# Interface substitutions in a minibinder against an HD domain-containing protein

The starting design is a helical minibinder of 89 residues that rests its first two helices against an HD domain-containing protein from the Microgenomates group.

Target sequence: MNKSLVNKVQKWVEEIYSNAGHLVRTGYWVKRLYPEADDALIIAAISHDIERAYKKGGKPPSPEGKGAKWDDPVYDKWHSERSAGFVSEFLRKEGAAESMIKEISKLISHHEHGGWREADFLRDADSLSFLEINVDMFISRIPDQLTKDEVREKFDYMFNRIGSEKAKKIAKPLYKKAIEKLNKIKD

Starting design: MTEKQKDELFEAIDNLAEEVRKKYPDVFTKVLIILTELLDIALDEDSDSDENKDELREIIKKLEKINKTFKKPSKKIKKIIKLIEKLIQ

The predicted pose of the binder on its target:
Amino acid sequence: MNKSLVNKVQKWVEEIYSNAGHLVRTGYWVKRLYPEADDALIIAAISHDIERAYKKGGKPPSPEGKGAKWDDPVYDKWHSERSAGFVSEFLRKEGAAESMIKEISKLISHHEHGGWREADFLRDADSLSFLEINVDMFISRIPDQLTKDEVREKFDYMFNRIGSEKAKKIAKPLYKKAIEKLNKIKD
Amino acid sequence: MTEKQKDELFEAIDNLAEEVRKKYPDVFTKVLIILTELLDIALDEDSDSDENKDELREIIKKLEKINKTFKKPSKKIKKIIKLIEKLIQ
């Protein structure tokens, strides 16, 4: 039953979200950092950004990446709660227990900053996946959507928020390569 | 799976992911998804069940199919396939 639920969530994410690779790899990094991760944490990892797949539904309270800090608590709350809502709706349709839905929703709502053991693994895994997968996407937004400095600030934010030494060690070469690639971009 | 086997698998996964990101970006996400499926099975407590061995055989087929699309067969894919074959035995 629970094995089927993780697979259903992953299939859903792969069907609707063009950047599903980032989410799948966040699940990978959670397992790599924390082999005892339960299904709730894995589901949170593979779905934490799903709101980005939805075109309608709300205007963000601030523009991400244009004059706003990447660590904007109002934007982070809006983004993470919106994702938690879509995931909760999907899980109810699939018959998941309400206690599990609440646990997953709480994890997704804290995926930017952590705050307890499992949420910290999720935060760190999200950063590892970002530095592995999303670097090229952010660089491609220069200069039309983002400045070079704004993209560097994003890379710094994602690297610097990593809390565990194990995750930092893995992230450091990824971060170095991301900065090297960014430095080659003309302003 | 022993701790040594896990370390070998993680290193092989990381090496293949780096190669594909650099040389074959068009299939990078597809390869990452396959490698994550592999990790899920390898860490499963029932990893030696007949069902899990069948899933590992399907992963080998997916990796072989991707390797055929490369100009030169990837040694890193071949290494992962050998590691999977040990798990099936």

All structures and binding outcomes here are computed, and none has been tested experimentally. Target residues are labelled as such; all others belong to the binder.

On helix 1, F10 lies against target R32 and I13 against target Y28. D14 hydrogen-bonds to that tyrosine and forms a salt bridge with that arginine, while E18 pairs with target K177. Helix 2 presents F28, L32, I33, T36 and L39 to a surface made of target E14, V24, R25, Y28, K31 and I133, and D40 forms a salt bridge with target K31.

## The helical faces around target Y28

The first candidate combines I13V, A17V and L43F. I13 rests on target Y28, while A17 and L43 only graze target E132 and K31, respectively. Predicted binding shows a large loss relative to the starting design, which remains the current lead. No reliable pose emerges, so contacts cannot show which substitution is responsible.

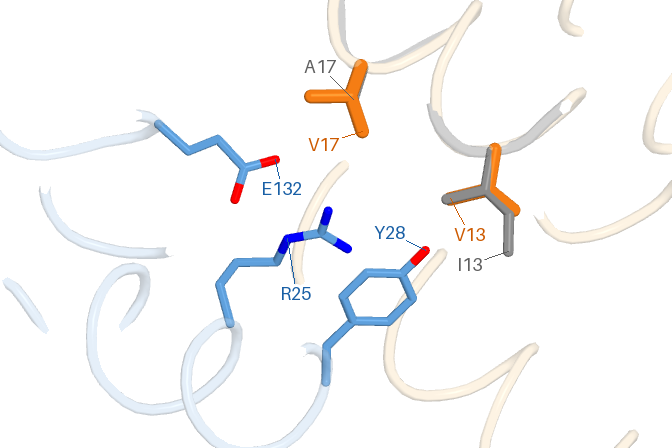
I13V and A17V laid onto the earlier pose, with old side chains in gray, new ones in orange, and target R25, Y28 and E132 in blue. These views use one predicted model apiece and draw its polar contacts as dashes; only those that persist from model to model count as bonds in the text.

The next candidate carries L32M, L39R and L43F. L32 contacts target R25 and I133, L39 contacts target Y28 and K31, and L43 skims that lysine. With these in place, the binder is predicted to fall far short of the current lead, and its placement is uncertain. An arginine near target K31 and R32 could be repelled, although its effect is not isolated.

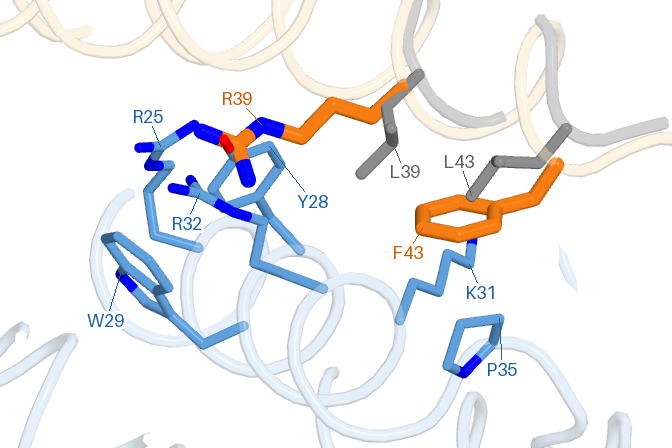
L39R and L43F laid onto the earlier pose, near target Y28, K31, R32 and P35.

F10I, L35V and L39I together alter the contacts with target R32, Y28 and K31, along with the marginal one between L35 and target R25. Edited this way, the binder is expected to bind less strongly, and it has no dependable pose. Each new side chain is β-branched, which may strain the helices, but the individual effects cannot be separated.

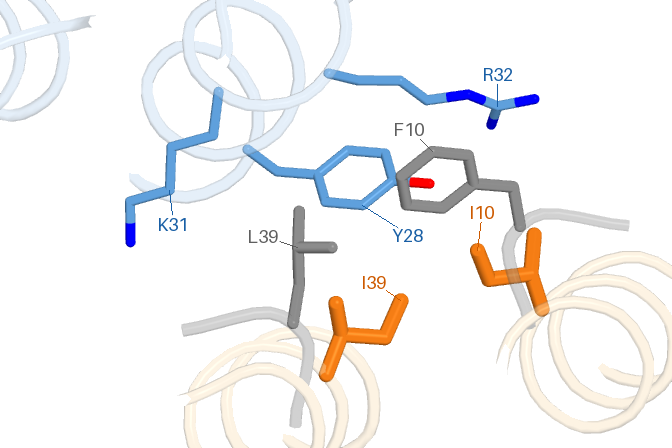
L39I and F10I with target Y28, K31 and R32.

Another candidate joins F10Y, R21E and T29D. F10 lies on target R32, R21 just reaches target E132 and K177, and T29 brushes target G21. If these substitutions are made, predicted binding is far worse, with no trustworthy arrangement of the complex. New acidic groups may be unwelcome here, particularly near target E132.

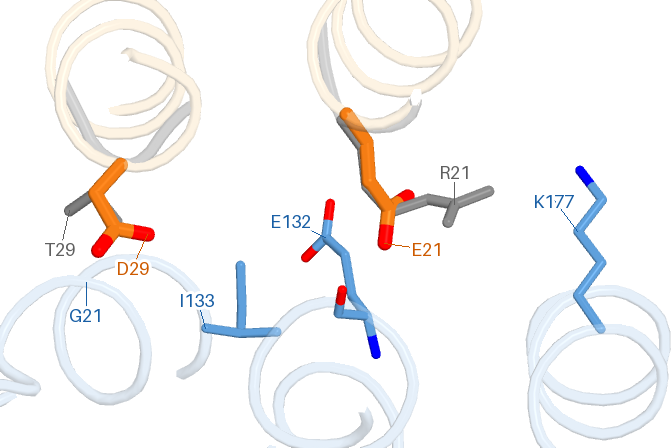
R21E and T29D laid onto the earlier pose, with target G21, E132, I133 and K177.

T29Q alone lengthens the side chain that brushes target G21. The change greatly decreases predicted affinity and leaves the pose unresolved. So faint an original contact does not explain the loss, though a long polar group may fit poorly this close to the target helix.

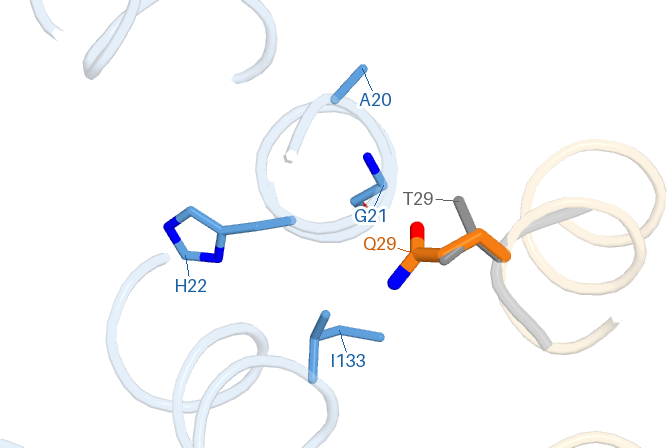
T29Q laid onto the earlier pose, with target A20, G21, H22 and I133.

D14W replaces the aspartate that hydrogen-bonds to target Y28 and pairs with target R32. The computed result is a large loss of binding relative to the current lead, and the binder cannot be placed reliably. Tryptophan cannot form the salt bridge and needs much more room, and either difference could account for the outcome.

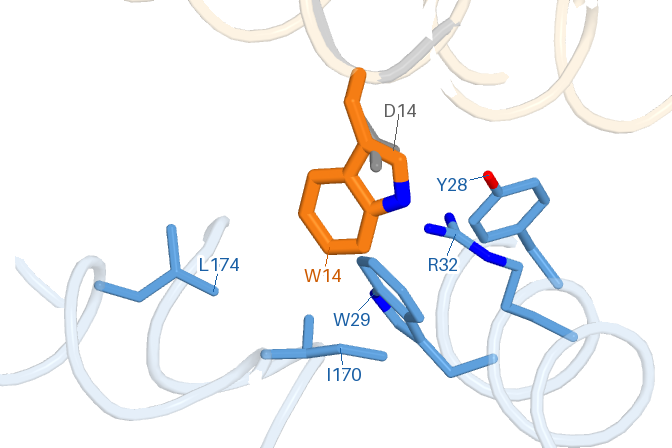
D14W laid onto the earlier pose, with target Y28, W29, R32, I170 and L174.

I13A trims a side chain resting on target Y28 to a methyl group. With alanine in place, the modelled binder greatly underperforms the current lead and lacks a settled pose. The bulk of isoleucine probably helps to cover the aromatic ring or to brace the binder's own helices.

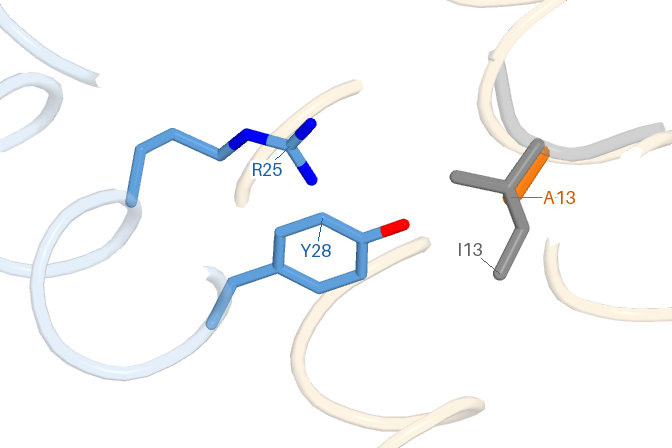
I13A laid onto the earlier pose, with target R25 and Y28.

L39V shortens the leucine that lies against target Y28 and K31. So edited, the binder is predicted to bind much more strongly, and this candidate becomes the current lead. V39 keeps the contact with target Y28, and a compact nonpolar group plausibly lets helix 2 seat more comfortably there. The larger arginine and isoleucine came with other substitutions, so they are not clean comparisons, but β-branching is evidently tolerated at this position.

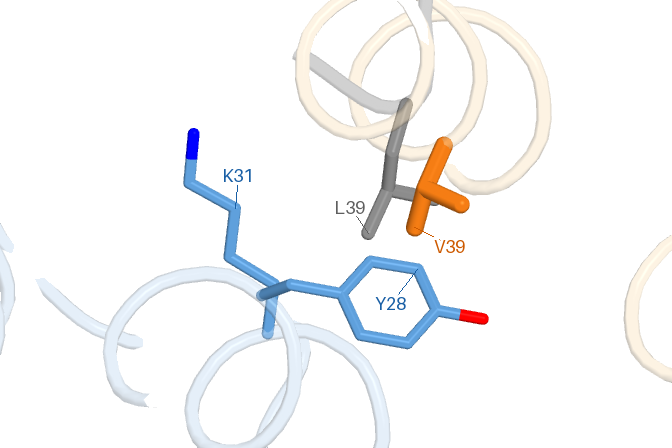
L39V with target Y28 and K31.

## Helix 2, from target I133 to target P35

F28L, added to the lead carrying V39, removes a ring that contacts target G21 and I133. If this substitution is made, the binder is expected to bind better, and it is carried forward. L28 only grazes target E132, but the pose shifts. F10 gains target Y28, while L32 gains target E132 and a backbone hydrogen bond with target R25. I13 and D14 lose their contacts with target Y28, and D14 loses a salt bridge to target R25. The benefit therefore seems to come from reseating the binder.

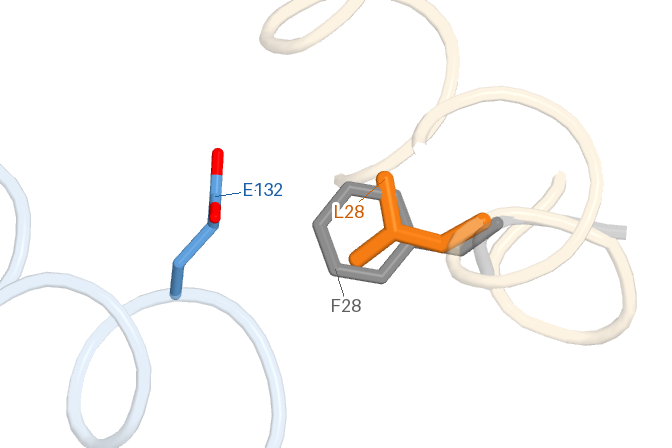
F28L beside target E132, with the old binder laid onto the new pose.

T29V, T36L and L43T are then introduced together. In the current lead, T29 skims target G21 and I133, T36 contacts target V24 and Y28 and hydrogen-bonds to target R25, and L43 has no consistent partner. The combination increases predicted affinity and becomes the current lead.

The pose moves again, placing V29 against target E14 and A20, L36 on target Y28 and T43 on target P35. I13 and D14 recover the contacts lost with F28L, while F10 and L32 give up those gained. Nonpolar side chains at 29 and 36 may suit this surface better than threonines, but no single substitution can be credited.

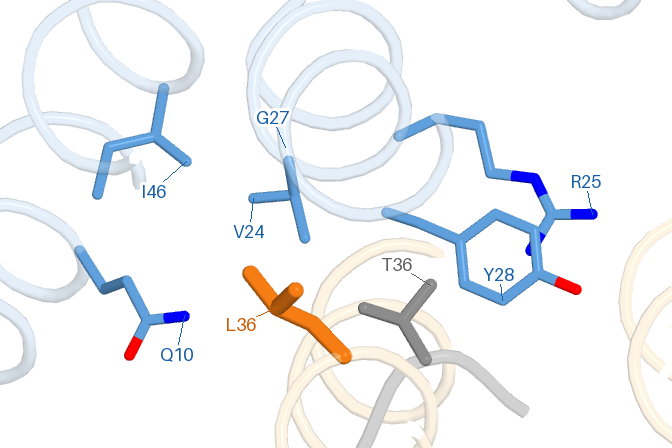
T36L with target Q10, V24, R25, G27, Y28 and I46.

## The patch at target K31 and R32, and helix 3

F10D puts a carboxylate in place of the ring lying on target R32. The predicted result is a loss of binding relative to the current lead. D10 still contacts that arginine and adds a salt bridge to it, while L36 gains target G27 and T43 leaves target P35. An exposed ion pair may be worth less than the broad contact of an aromatic ring with arginine.

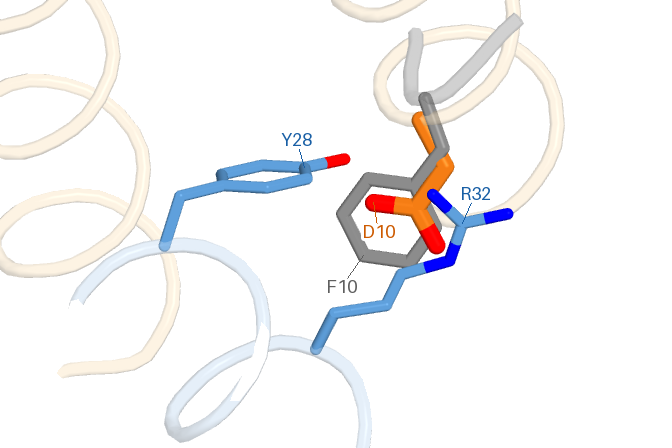
F10D with target Y28 and R32.

D50E lengthens a helix 3 residue that makes no lasting contact with the target. With it in place, the modelled binder appears to match the current lead, which is retained. E50 also stays clear of the target, as befits a neutral outcome.

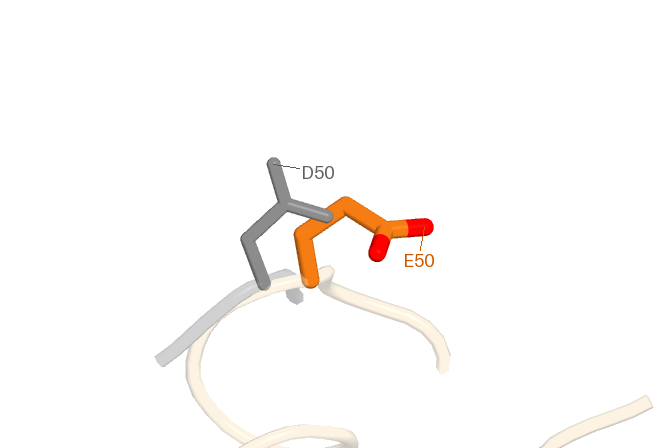
D50E, with no target residue close enough to be drawn.

V39D introduces a charge at the valine, which in the current lead touches both target Y28 and K31. Edited this way, the binder is predicted to bind far less strongly. D39 stays on the tyrosine but forms no salt bridge with the lysine. L32 loses target R25 and T43 loses target P35, although I33 gains target E14. Partly burying an unpaired carboxylate is the likely cost, suggesting that position 39 needs to be nonpolar as well as small.

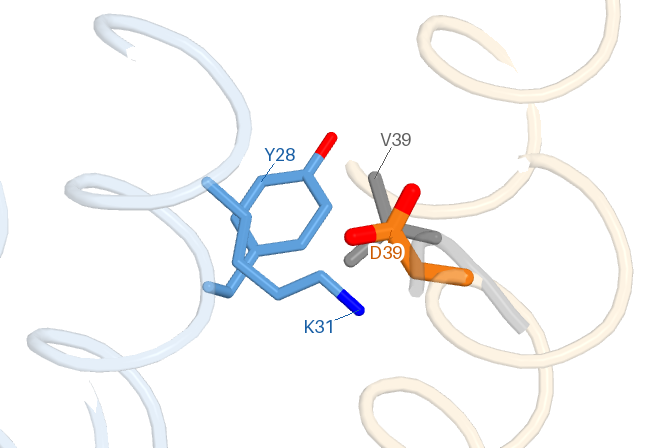
V39D with target Y28 and K31.

## The patch at target V24 and the periphery

I33V shortens the side chain lying against target Q10 and V24. If this substitution is made, the binder is expected to bind about equally well, so the lead is unchanged. V33 keeps the same partners and L36 gains target G27, suggesting that isoleucine's extra carbon contributes little.

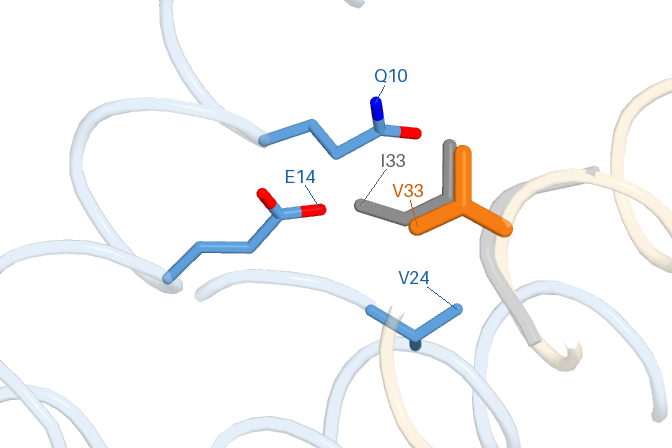
I33V with target Q10, E14 and V24.

I33V also appears alongside A17V and A42V. A17 lightly touches target R25 and E132, and A42 has no regular partner. The combination leaves predicted affinity essentially unaltered and is not adopted. V33 keeps its contacts, V42 stays off the target, V17 settles against target R25 and L36 reaches target G27. These gains may be offset as D14 loses its hydrogen bond to target Y28 and V29 leaves target A20.

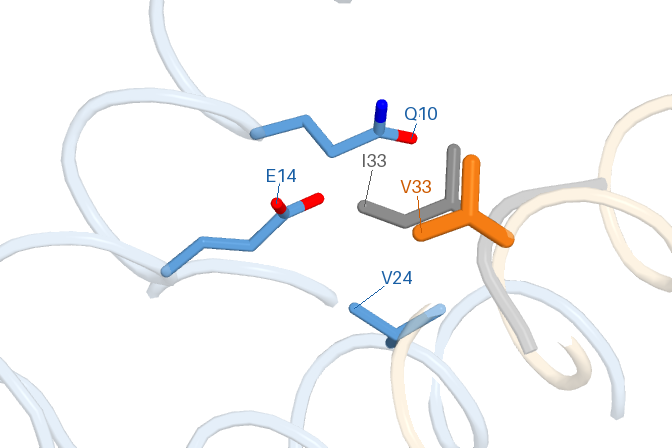
I33V in the combined candidate, with target Q10, E14 and V24.

D26K reverses the charge of a loop residue with no persistent target contact. Computed binding is on a par with the current lead, and the substitution is not kept. L36 again picks up target G27, but K26 finds no partner, which probably explains why its charge matters little.

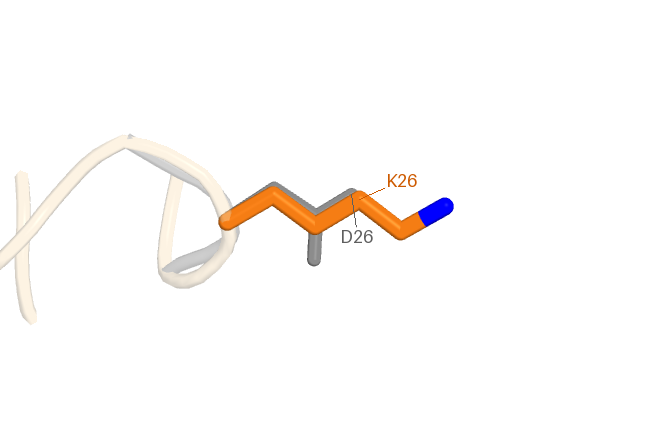
D26K, with no target residue near enough to be shown.

## The interface as a whole

The best design overall carries F28L, T29V, T36L, L39V and L43T. It is predicted to bind far better than the starting design, with a confidently modelled interface.

Final design: MTEKQKDELFEAIDNLAEEVRKKYPDVLVKVLIILLELVDIATDEDSDSDENKDELREIIKKLEKINKTFKKPSKKIKKIIKLIEKLIQ

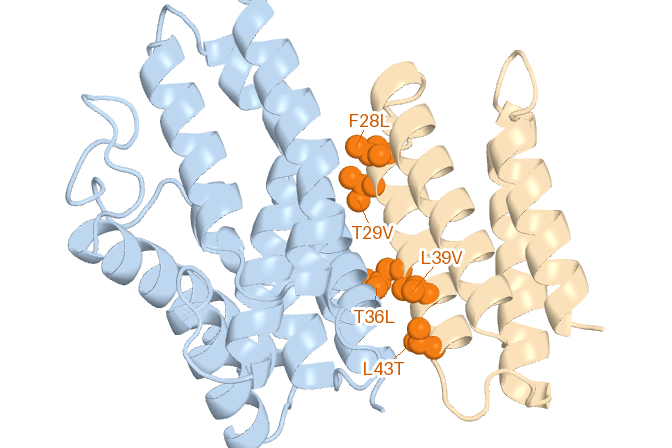
The final complex, with the target in pale blue, the binder in pale orange and the side chains that differ from the start as orange spheres.

The predictions favor a nonpolar cluster around target Y28, supplied by I13, L36 and V39. The clearest preferences are for compact valine over leucine or aspartate at 39, and for isoleucine over alanine at 13. Along helix 2, L32 covers target G21, V24 and R25, and either isoleucine or valine serves at 33. Leucine is preferred to phenylalanine at 28. V29, L36 and T43 are supported only as a set.

Around this core, the favored design keeps an aromatic F10 on target R32 and a small acidic D14 that engages target R25, Y28 and R32. R21 hydrogen-bonds to the backbone of target E132. E18, K30, D40 and E55 pair with target K177, E14, K31 and K3, respectively, although no substitution tests those salt bridges.

The predictions argue against aspartate at 10 or 39, even with a basic target residue nearby, and against tryptophan at 14 or glutamine at 29. Substitutions away from the interface, as at 26 and 50, offer no predicted benefit.